Antibody Fv design against ribosomal protein eL22

The target was eL22, a protein of the large ribosomal subunit of Schizosaccharomyces pombe.

Target sequence: MVKKNTKVSNKYIIDATAAVNDKIFDVAAFEKYLIDRIKVDGKTGNLGSSVVVSREGSSKIAVIAHIDFSGRYLKYLTKKFLKKHSLRDWLRVVSTKKGVYELRYYNVVVGNDEEEQ

Starting Fv: VH: QVQLQESGPGLVKPSQTLSLTCSFSGFSVPAGLISMGWIRQPSGKGLEWLAHIHHNGDKYYNPSLKSRLTISKDTSKNQVSLKITSVTAADTAVYFCAHIDSQLGTFYYWGQGTLVTVSS VL: DIQMTQSTSSLSASVGDRVTITCRASQSIGKYLNWYQQKPGKAVKLLIYYTSDLESGVPSRFSGSGSGTDYTLTISSLQQEDFATYFCQQGYDYPLTFGQGTKLEIK

Modelled complex:
Amino acid sequence: MVKKNTKVSNKYIIDATAAVNDKIFDVAAFEKYLIDRIKVDGKTGNLGSSVVVSREGSSKIAVIAHIDFSGRYLKYLTKKFLKKHSLRDWLRVVSTKKGVYELRYYNVVVGNDEEEQ
Amino acid sequence: QVQLQESGPGLVKPSQTLSLTCSFSGFSVPAGLISMGWIRQPSGKGLEWLAHIHHNGDKYYNPSLKSRLTISKDTSKNQVSLKITSVTAADTAVYFCAHIDSQLGTFYYWGQGTLVTVSS
Amino acid sequence: DIQMTQSTSSLSASVGDRVTITCRASQSIGKYLNWYQQKPGKAVKLLIYYTSDLESGVPSRFSGSGSGTDYTLTISSLQQEDFATYFCQQGYDYPLTFGQGTKLEIK
């Protein structure tokens, strides 16, 4: 575990608060997905101490990387998880500040469904 | 506040089809994101999962009853329905509808249940 | 099918006692284990999901733990309103299955 000299951000947050509060997204399932799917040295299941995935509160996930690890890669895996659970048409992954991503609805009006119209 | 309410016939004769409806309301998201299922409890006995329908339309059935079960969802009416064909006395139970989180297989909100008795 | 076994069908305890209810799966279920409370004449209530996550509005005296095949629900200081039947349920694989229940009686 060699620290890089100059500056790669080592902590990422994925904030799923809105979807968790609505009972359509589960951070425990997402945490397990990330642990199982993040590749280190081209291999899944190889996190060791290089990448630490943990819960932050009841509605957020923290990813702490001690190796070169991109926010784009994390955003990609998050989108795959949403697609796996048929949430991709409803939720998008938005960067709110450096290293922080939020799951937001696609401007859906609460209480309406296209099938009801 | 989430509310689930089952509606059923109360009494059904053997060999007939049991039809159940669950009306749901009070969710903070559109009905198109709501997955719903059915669980039953015979008197003095445990809970048995029957079926659920995922918000994407996929349907899951208990294999022990699969040939007799049909689950459907009408999102425009906020309703989920279950039919059980060829009923017998073994189908006498309290029937619950519940909101399921299919990611974890967790039943978050339950209705109060409706008793169905199969008797001649 | 994954069989869920609650070895104790009935348990008596006094207000203030620590109570532990156990649940065993016939195979590893990867912490996909939920706990429910059922009181006579009331809807079934989710207490704990994913082994240890407390549902909103559930008192903090309830906790869950376990891994693999062995799981527990703990009530740290039993209250009068905790008289109920408690069910475990696995969400790992179809068919979704429940334990037979543990009835908790208050002395």
């Amino acid at each position: 575990m060699v620290k890089k000299n100059t500056k790669v951000s080592n902590k990422y947050i994925i904030d799923a608060t809105a979807a968790v509060n609505d009972k359509i997204f589960d951070v425990a399932a997402f945490e397990k997905y990330l642990i199982d799917r993040i590749k280190v040295d081209g291999k899944t299941g190889n996190l060791g101490s290089s990448v630490v995935v943990s819960r932050e509160g009841s509605s957020k996930i923290a990813v702490i990387a001690h190796i070169d690890f991109s926010g784009r890669y994390l955003k990609y895996l998050t989108k795959k998880f949403l697609k796996k659970h048929s949430l991709r048409d409803w939720l998008r992954v938005v960067s709110t500040k450096k290293g922080v991503y939020e799951l937001r609805y696609y401007n859906v009006v609460v209480g309406n469904d296209e099938e009801e119209q | 506040q989430v509310q689930l309410q089952e509606s059923g016939p109360g009494l059904v004769k053997p060999s007939q089809t049991l039809s159940l409806t669950c009306s749901f309301s009070g969710f903070s998201v559109p009905a198109g994101l709501i997955s719903m299922g059915w669980i039953r409890q015979p008197s003095g006995k445990g809970l048995e999962w029957l079926a659920h329908i995922h918000h994407n339309g996929d349907k899951y059935y208990n294999p022990s009853l699969k040939s007799r079960l049909t689950i459907s969802k009408d999102t425009s009416k906020n309703q989920v329905s279950l039919k059980i064909t060829s009923v017998t006395a073994a189908d006498t139970a309290v029937y619950f509808c519940a909101h399921i989180d299919s990611q974890l297989g967790t039943f978050y909100y339950w209705g109060q249940g409706t008793l169905v008795t199969v008797s001649s | 099918d994954i069989q869920m076994t609650q070895s104790t069908s009935s348990l008596s305890a006094s207000v203030g006692d620590r109570v532990t209810i156990t649940c065993r799966a016939s195979q590893s279920i990867g912490k996909y284990l939920n706990w429910y409370q059922q009181k006579p004449g009331k809807a079934v209530k989710l207490l704990i999901y994913y082994t240890s996550d407390l549902e909103s509005g559930v008192p903090s005296r309830f906790s869950g733990s376990g891994s693999g095949t062995d799981y527990t629900l703990t009530i740290s200081s039993l209250q009068q309103e905790d008289f109920a039947t408690y069910f475990c349920q696995q969400g790992y694989d179809y068919p979704l299955t429940f334990g037979q229940g543990t009835k908790l009686e208050i002395k």

The site comprised two loop regions (K23 to D26, and S86, L87 and W90), helical residues including D22, A28, A29, K32, F81 and H85, and the strand residues R55 and Y105. Binder residues carry H: or L: for the heavy or light chain, target residues have no prefix, and numbering is sequential along each chain.

All structures and binding outcomes here were predictions, with no measurements behind them. Each candidate was made from the template, the best design so far, and its mutations were dropped unless it became the new template. The starting Fv could not be placed reliably on the target.

1. H:N56S in CDR-H2 came with H:Q103R and H:Y108E in CDR-H3, all at positions without established contacts. Together they seemed to diminish predicted affinity. The binding mode remained uncertain, so no contact explained the decline.

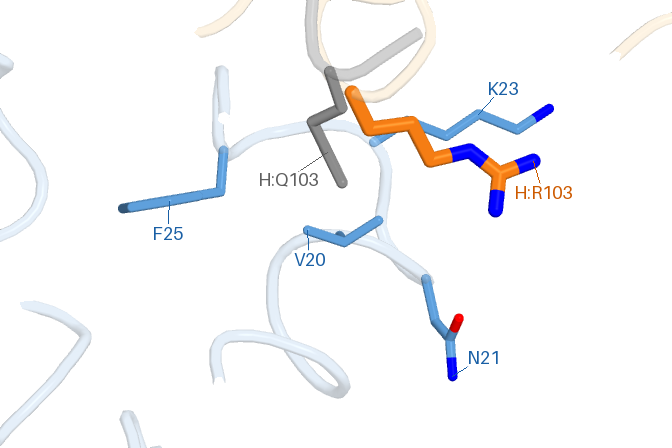
H:Q103R near K23 and F25, with the old binder laid onto the new pose, the old side chain gray, the new one orange and target residues blue. Here and below, any dashes link polar atoms that lie close in one sampled model; some don't hold up in repeat predictions, and the text doesn't count them.

2. H:L33F replaced a CDR-H1 leucine, which had no assignable partner, with an aromatic residue. The binder bearing it was predicted to underperform the template. It too lacked a dependable pose, leaving the cause unknown.

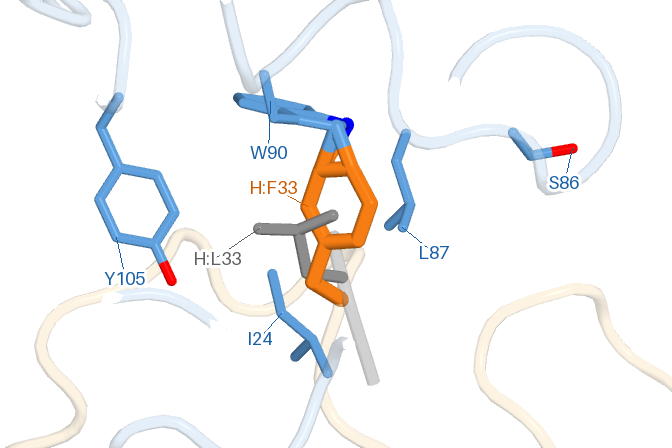
H:L33F with I24, L87 and W90.

3. H:S102E put an acid in place of a CDR-H3 serine with no known contacts. It left the modelled hold on the target far tighter, and this candidate became the template. The Fv now had a defined pose, yet H:E102 made no consistent target contact. The effect may have been indirect, perhaps through loop conformation.

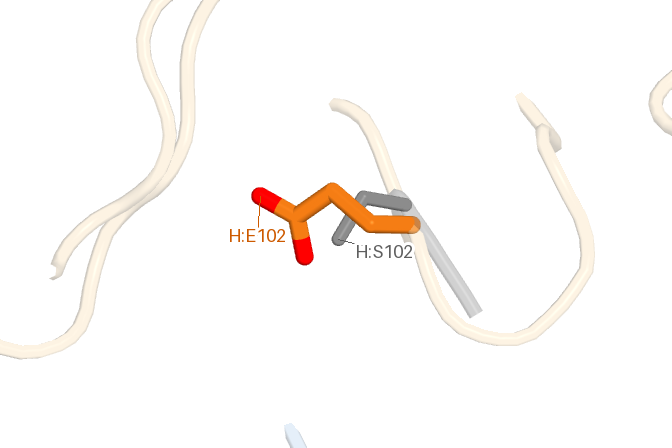
H:S102E, with no target residue close enough to draw.

4. H:V29R changed a CDR-H1 valine that rested against D22 and Y105. It was likely very detrimental to binding relative to the template. The pose became uncertain, suggesting that a long, charged side chain fitted poorly here despite the nearby acid.

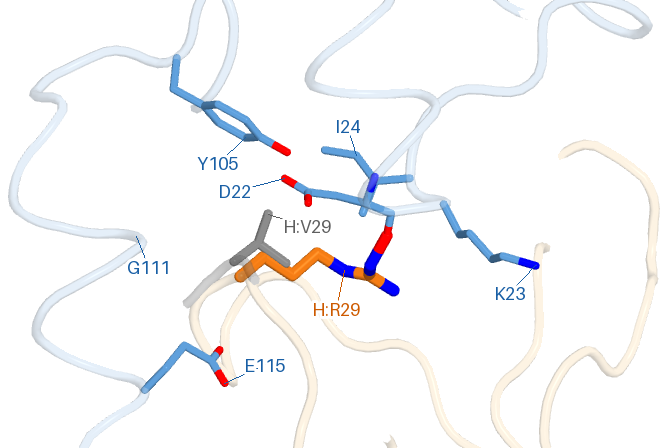
H:V29R with D22, I24 and Y105.

5. H:H54E, H:Q103M and H:L104T came together. In CDR-H2, H:H54 had grazed H85 and S86. In CDR-H3, H:Q103 had hydrogen-bonded to the I24 and D26 backbone and lain against F25, D26, F81 and H85, while H:L104 met D26 and A29. Predicted affinity fell sharply. No reliable pose remained, and the blame could not be divided among the three.

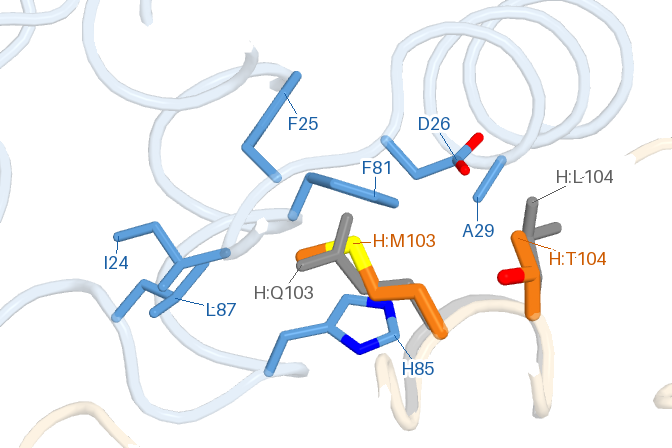
H:Q103M and H:L104T with F25, D26, A29, F81 and H85.

6. H:P30I and H:H99Q altered a CDR-H1 proline lying on W90 and a CDR-H3 histidine brushing K23. The binder bearing them performed like the template in prediction and was not kept. Both replacements preserved those contacts, while H:E102 gained a hydrogen bond to H85 and H:Q103 lost its packing against D26. W90 apparently accepted either nonpolar partner.

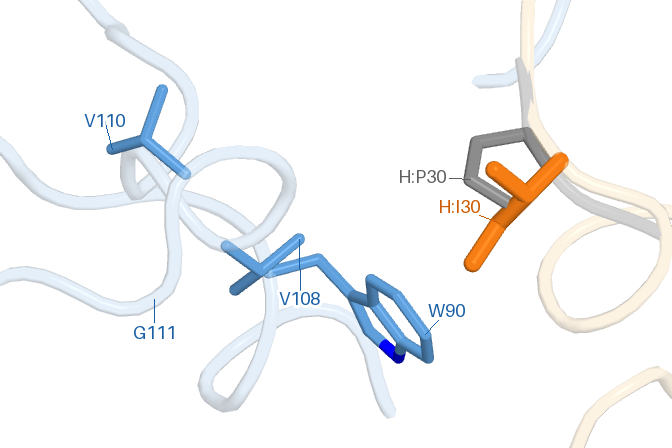
H:P30I with W90, V108 and V110.

7. H:V29H and H:Y109W enlarged the valine beside D22 and Y105 and a CDR-H3 tyrosine against K23. They left the computed hold looser than the template's. H:W109 kept K23, but H:H29 traded D22 for W90, H:L33 lost I24, and the heavy chain picked up contacts with the target's C-terminal tail. Extra bulk may have displaced CDR-H1, although neither mutation was tested alone.

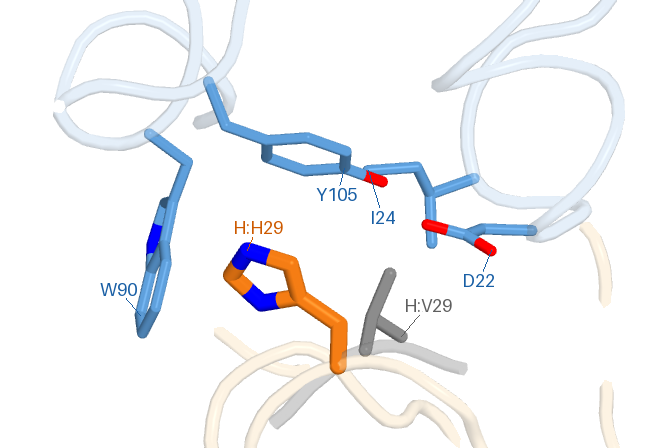
H:V29H with D22, W90 and Y105.

8. H:H55L replaced a CDR-H2 histidine that hydrogen-bonded to the H85 backbone and leaned on S86. It was predicted to be highly detrimental to binding. The Fv lost its defined placement, plausibly because a leucine side chain cannot supply that bond.

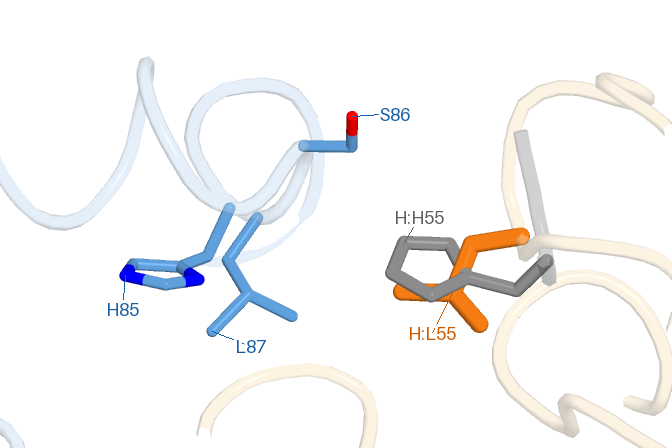
H:H55L with H85, S86 and L87.

9. H:Q103M, at the glutamine bonded to the I24 and D26 backbone, accompanied L:Y32E and L:D53N. L:Y32 in CDR-L1 had lain against K32, and L:D53 in CDR-L2 had formed a salt bridge with R55. The set seemed to diminish predicted affinity greatly. No trustworthy pose emerged, and giving up hydrogen bonds, an aromatic contact and a charge pair at once may have cost too much.

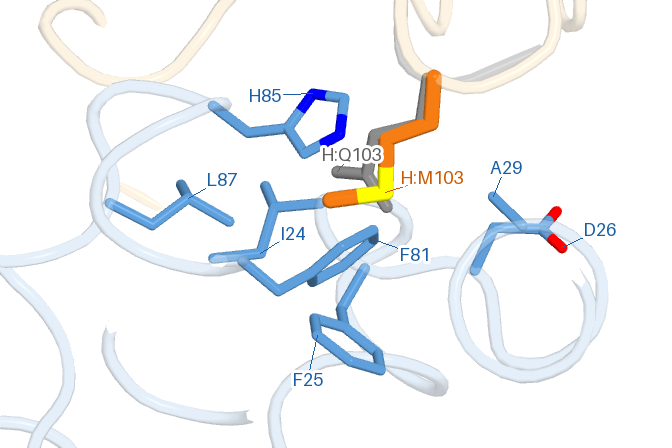
H:Q103M with I24, F25, D26 and F81.

10. H:G32M added a side chain where CDR-H1 just reached W90, and L:D53E lengthened the acid paired with R55. This binder was modelled as performing like the template, which stayed. H:M32 settled against W90, L:E53 kept the salt bridge and reached A28, and CDR-H1 made backbone hydrogen bonds with G111 and N112. Lost packing against I24, F25 and D26 may have offset these gains.

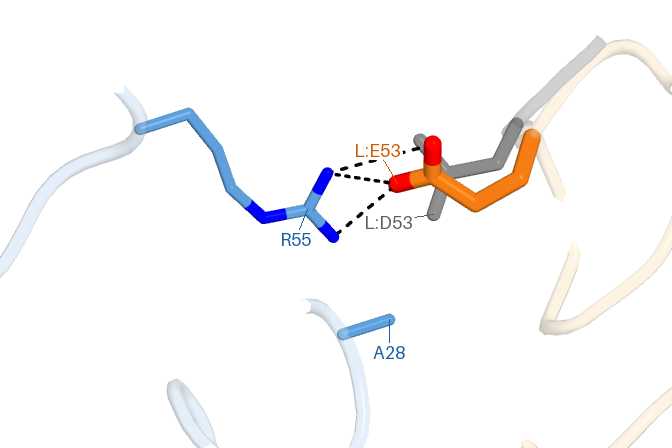
L:D53E with A28 and R55.

11. H:H55Q and H:Q103I changed residues that bonded to the target's backbone, the first at H85 and the second at I24 and D26. They left the predicted hold far looser. The pose was unresolved. Isoleucine cannot make side-chain hydrogen bonds, and glutamine may not have reproduced histidine's geometry.

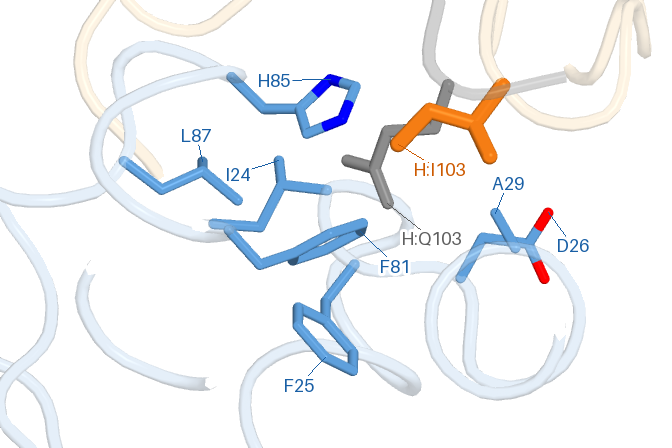
H:Q103I with F25, D26, F81 and H85.

12. H:H54E and L:D53N replaced the histidine skimming H85 and S86 and the aspartate paired with R55. The pair was expected to be very detrimental to binding. No dependable pose survived. Both mutations had appeared in earlier losing combinations, but never alone, so either the added or the removed charge could have mattered.

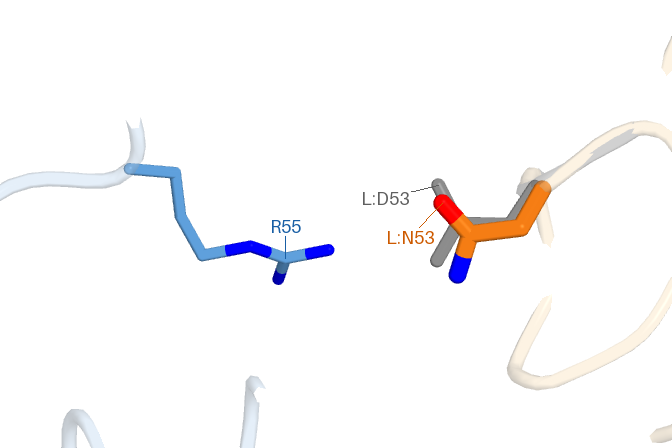
L:D53N with R55, the old binder laid onto the new pose.

13. H:V29H, at the valine touching D22 and Y105, was joined by L:Y50M, at a CDR-L2 tyrosine covering A28. Computed affinity dropped steeply. The Fv could no longer be placed with confidence. Every candidate that enlarged H:V29 had fared worse, consistent with limited room there, though losing the tyrosine's flat ring may also have contributed.

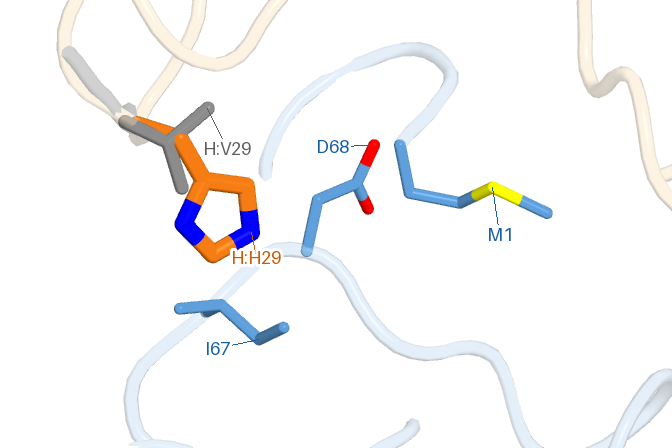
H:V29H with M1, I67 and D68, the old binder laid onto the new pose.

14. H:L104K and L:Y32Q replaced the leucine against D26 and A29 and the tyrosine against K32. The binder bearing them was predicted to underperform the template by a wide margin. Its pose was uncertain. Any attraction between lysine and D26 apparently failed to make up for the nonpolar surfaces removed.

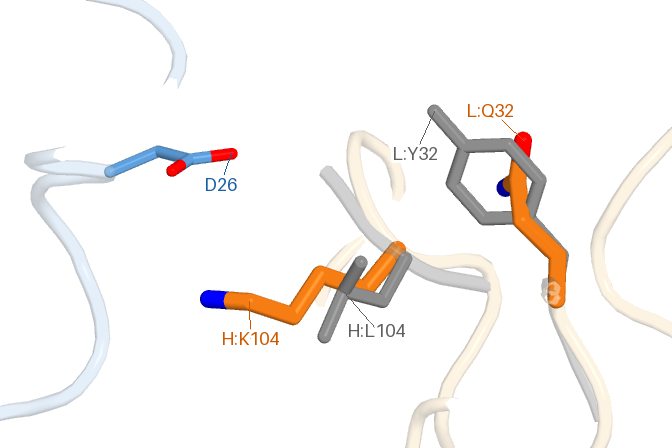
H:L104K and L:Y32Q with D26, the old binder laid onto the new pose.

15. H:Q103V shortened the residue that bonded to the I24 and D26 backbone and reached F25, F81 and H85. It left the modelled hold far looser. No convincing pose remained, probably because short, branched valine could neither form those bonds nor reach as far toward the rings.

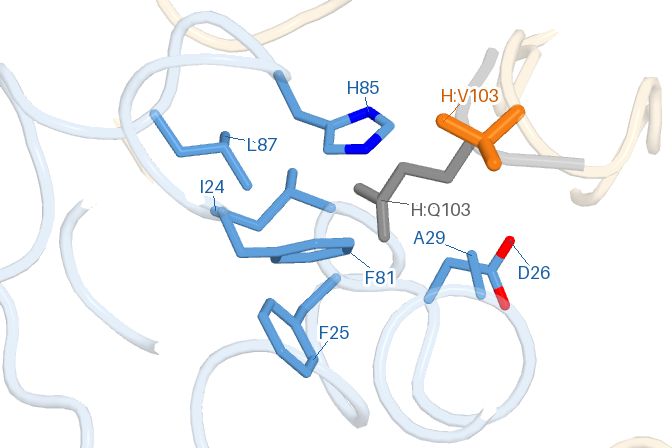
H:Q103V with F25, D26, F81 and H85.

16. H:H99Y and H:Q103M changed the histidine at the edge of K23 and that same backbone-bonding glutamine. The pair was predicted to be beneficial for binding and entered the template. H:Y99 lay against K23 and hydrogen-bonded to its backbone. H:M103 gave up the glutamine's bonds but kept its packing and added A29, while H:E102 bonded to H85. Long, flexible methionine plausibly suited this partly aromatic pocket. It had also been in candidates 5 and 9, however, so its value may have depended on its partners, and neither mutation could take sole credit.

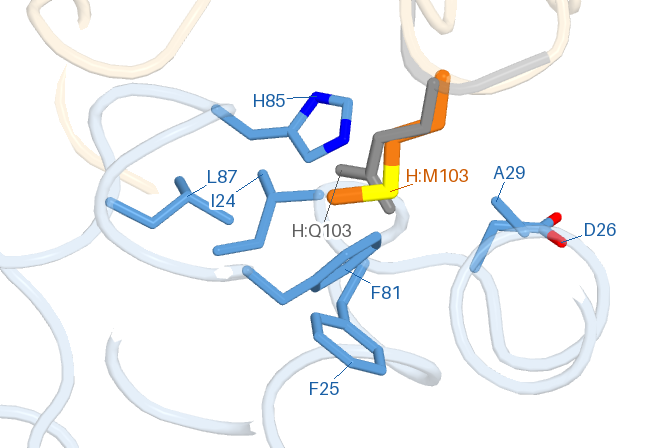
H:Q103M with F25, A29, F81 and H85.

17. H:D101L, L:D53Q and L:D93S each removed an acid. H:D101 in CDR-H3 had sat near the like-charged D26, L:D53 had paired with R55, and L:D93 in CDR-L3 had no lasting contact. Together they seemed to enhance predicted affinity and were kept. H:L101 rested on I24, L:Q53 hydrogen-bonded to R55, and L:S93 still had no steady partner. Hydrogen bonds from H:H55 and H:E102 to H85, and from H:Y108 to D26, disappeared. Exchanging repulsion for nonpolar contact may have outweighed those losses, though no mutation was isolated.

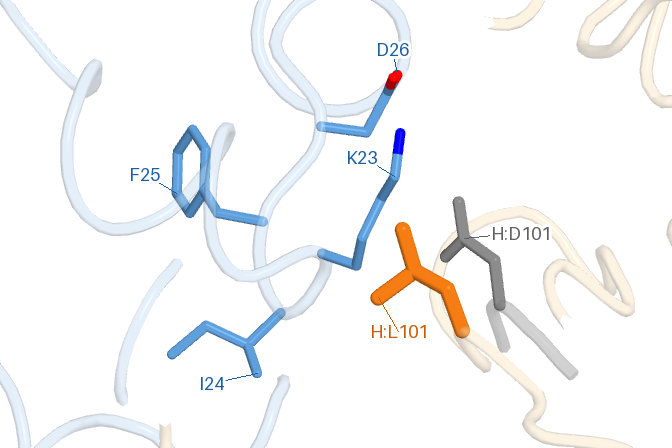
H:D101L with K23, I24, F25 and D26.

Candidate 17 was the best overall, carrying H:H99Y, H:D101L, H:S102E, H:Q103M, L:D53Q and L:D93S. It had a confidently modelled interface and was predicted to bind far better than the starting Fv.

Final Fv: VH: QVQLQESGPGLVKPSQTLSLTCSFSGFSVPAGLISMGWIRQPSGKGLEWLAHIHHNGDKYYNPSLKSRLTISKDTSKNQVSLKITSVTAADTAVYFCAYILEMLGTFYYWGQGTLVTVSS VL: DIQMTQSTSSLSASVGDRVTITCRASQSIGKYLNWYQQKPGKAVKLLIYYTSQLESGVPSRFSGSGSGTDYTLTISSLQQEDFATYFCQQGYSYPLTFGQGTKLEIK

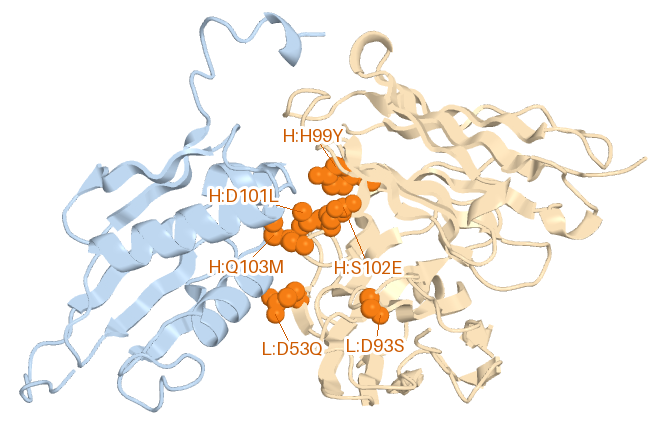
The final complex, with the target pale blue, the binder pale orange and side chains that differ from the start as orange spheres.

The predictions favored an interface centred on CDR-H3 against the K23 to D26 loop. H:Y99, H:Y108 and H:Y109 surrounded K23, which also formed a salt bridge with L:E55. Nonpolar H:L101 and H:L104 covered I24 and A29, and a long side chain at H:103 reached F25, F81 and H85. Glutamate at H:102 was the only mutation to help on its own, for reasons the contacts did not reveal.

Around that centre, the models favored compact H:V29 by D22, nonpolar H:P30 and H:L33 at W90, and polar H:H55 and H:N56 bonding to S86. In the light chain, tyrosines covered A28 and K32, and L:53 offered R55 a polar partner that did not have to be charged. The predictions argued against arginine at H:29, leucine at H:55 and valine at H:103. Less firmly, since the evidence came from combinations, they also disfavored an acid facing D26, polar replacements for H:L104, and removal of L:Y32 or L:Y50.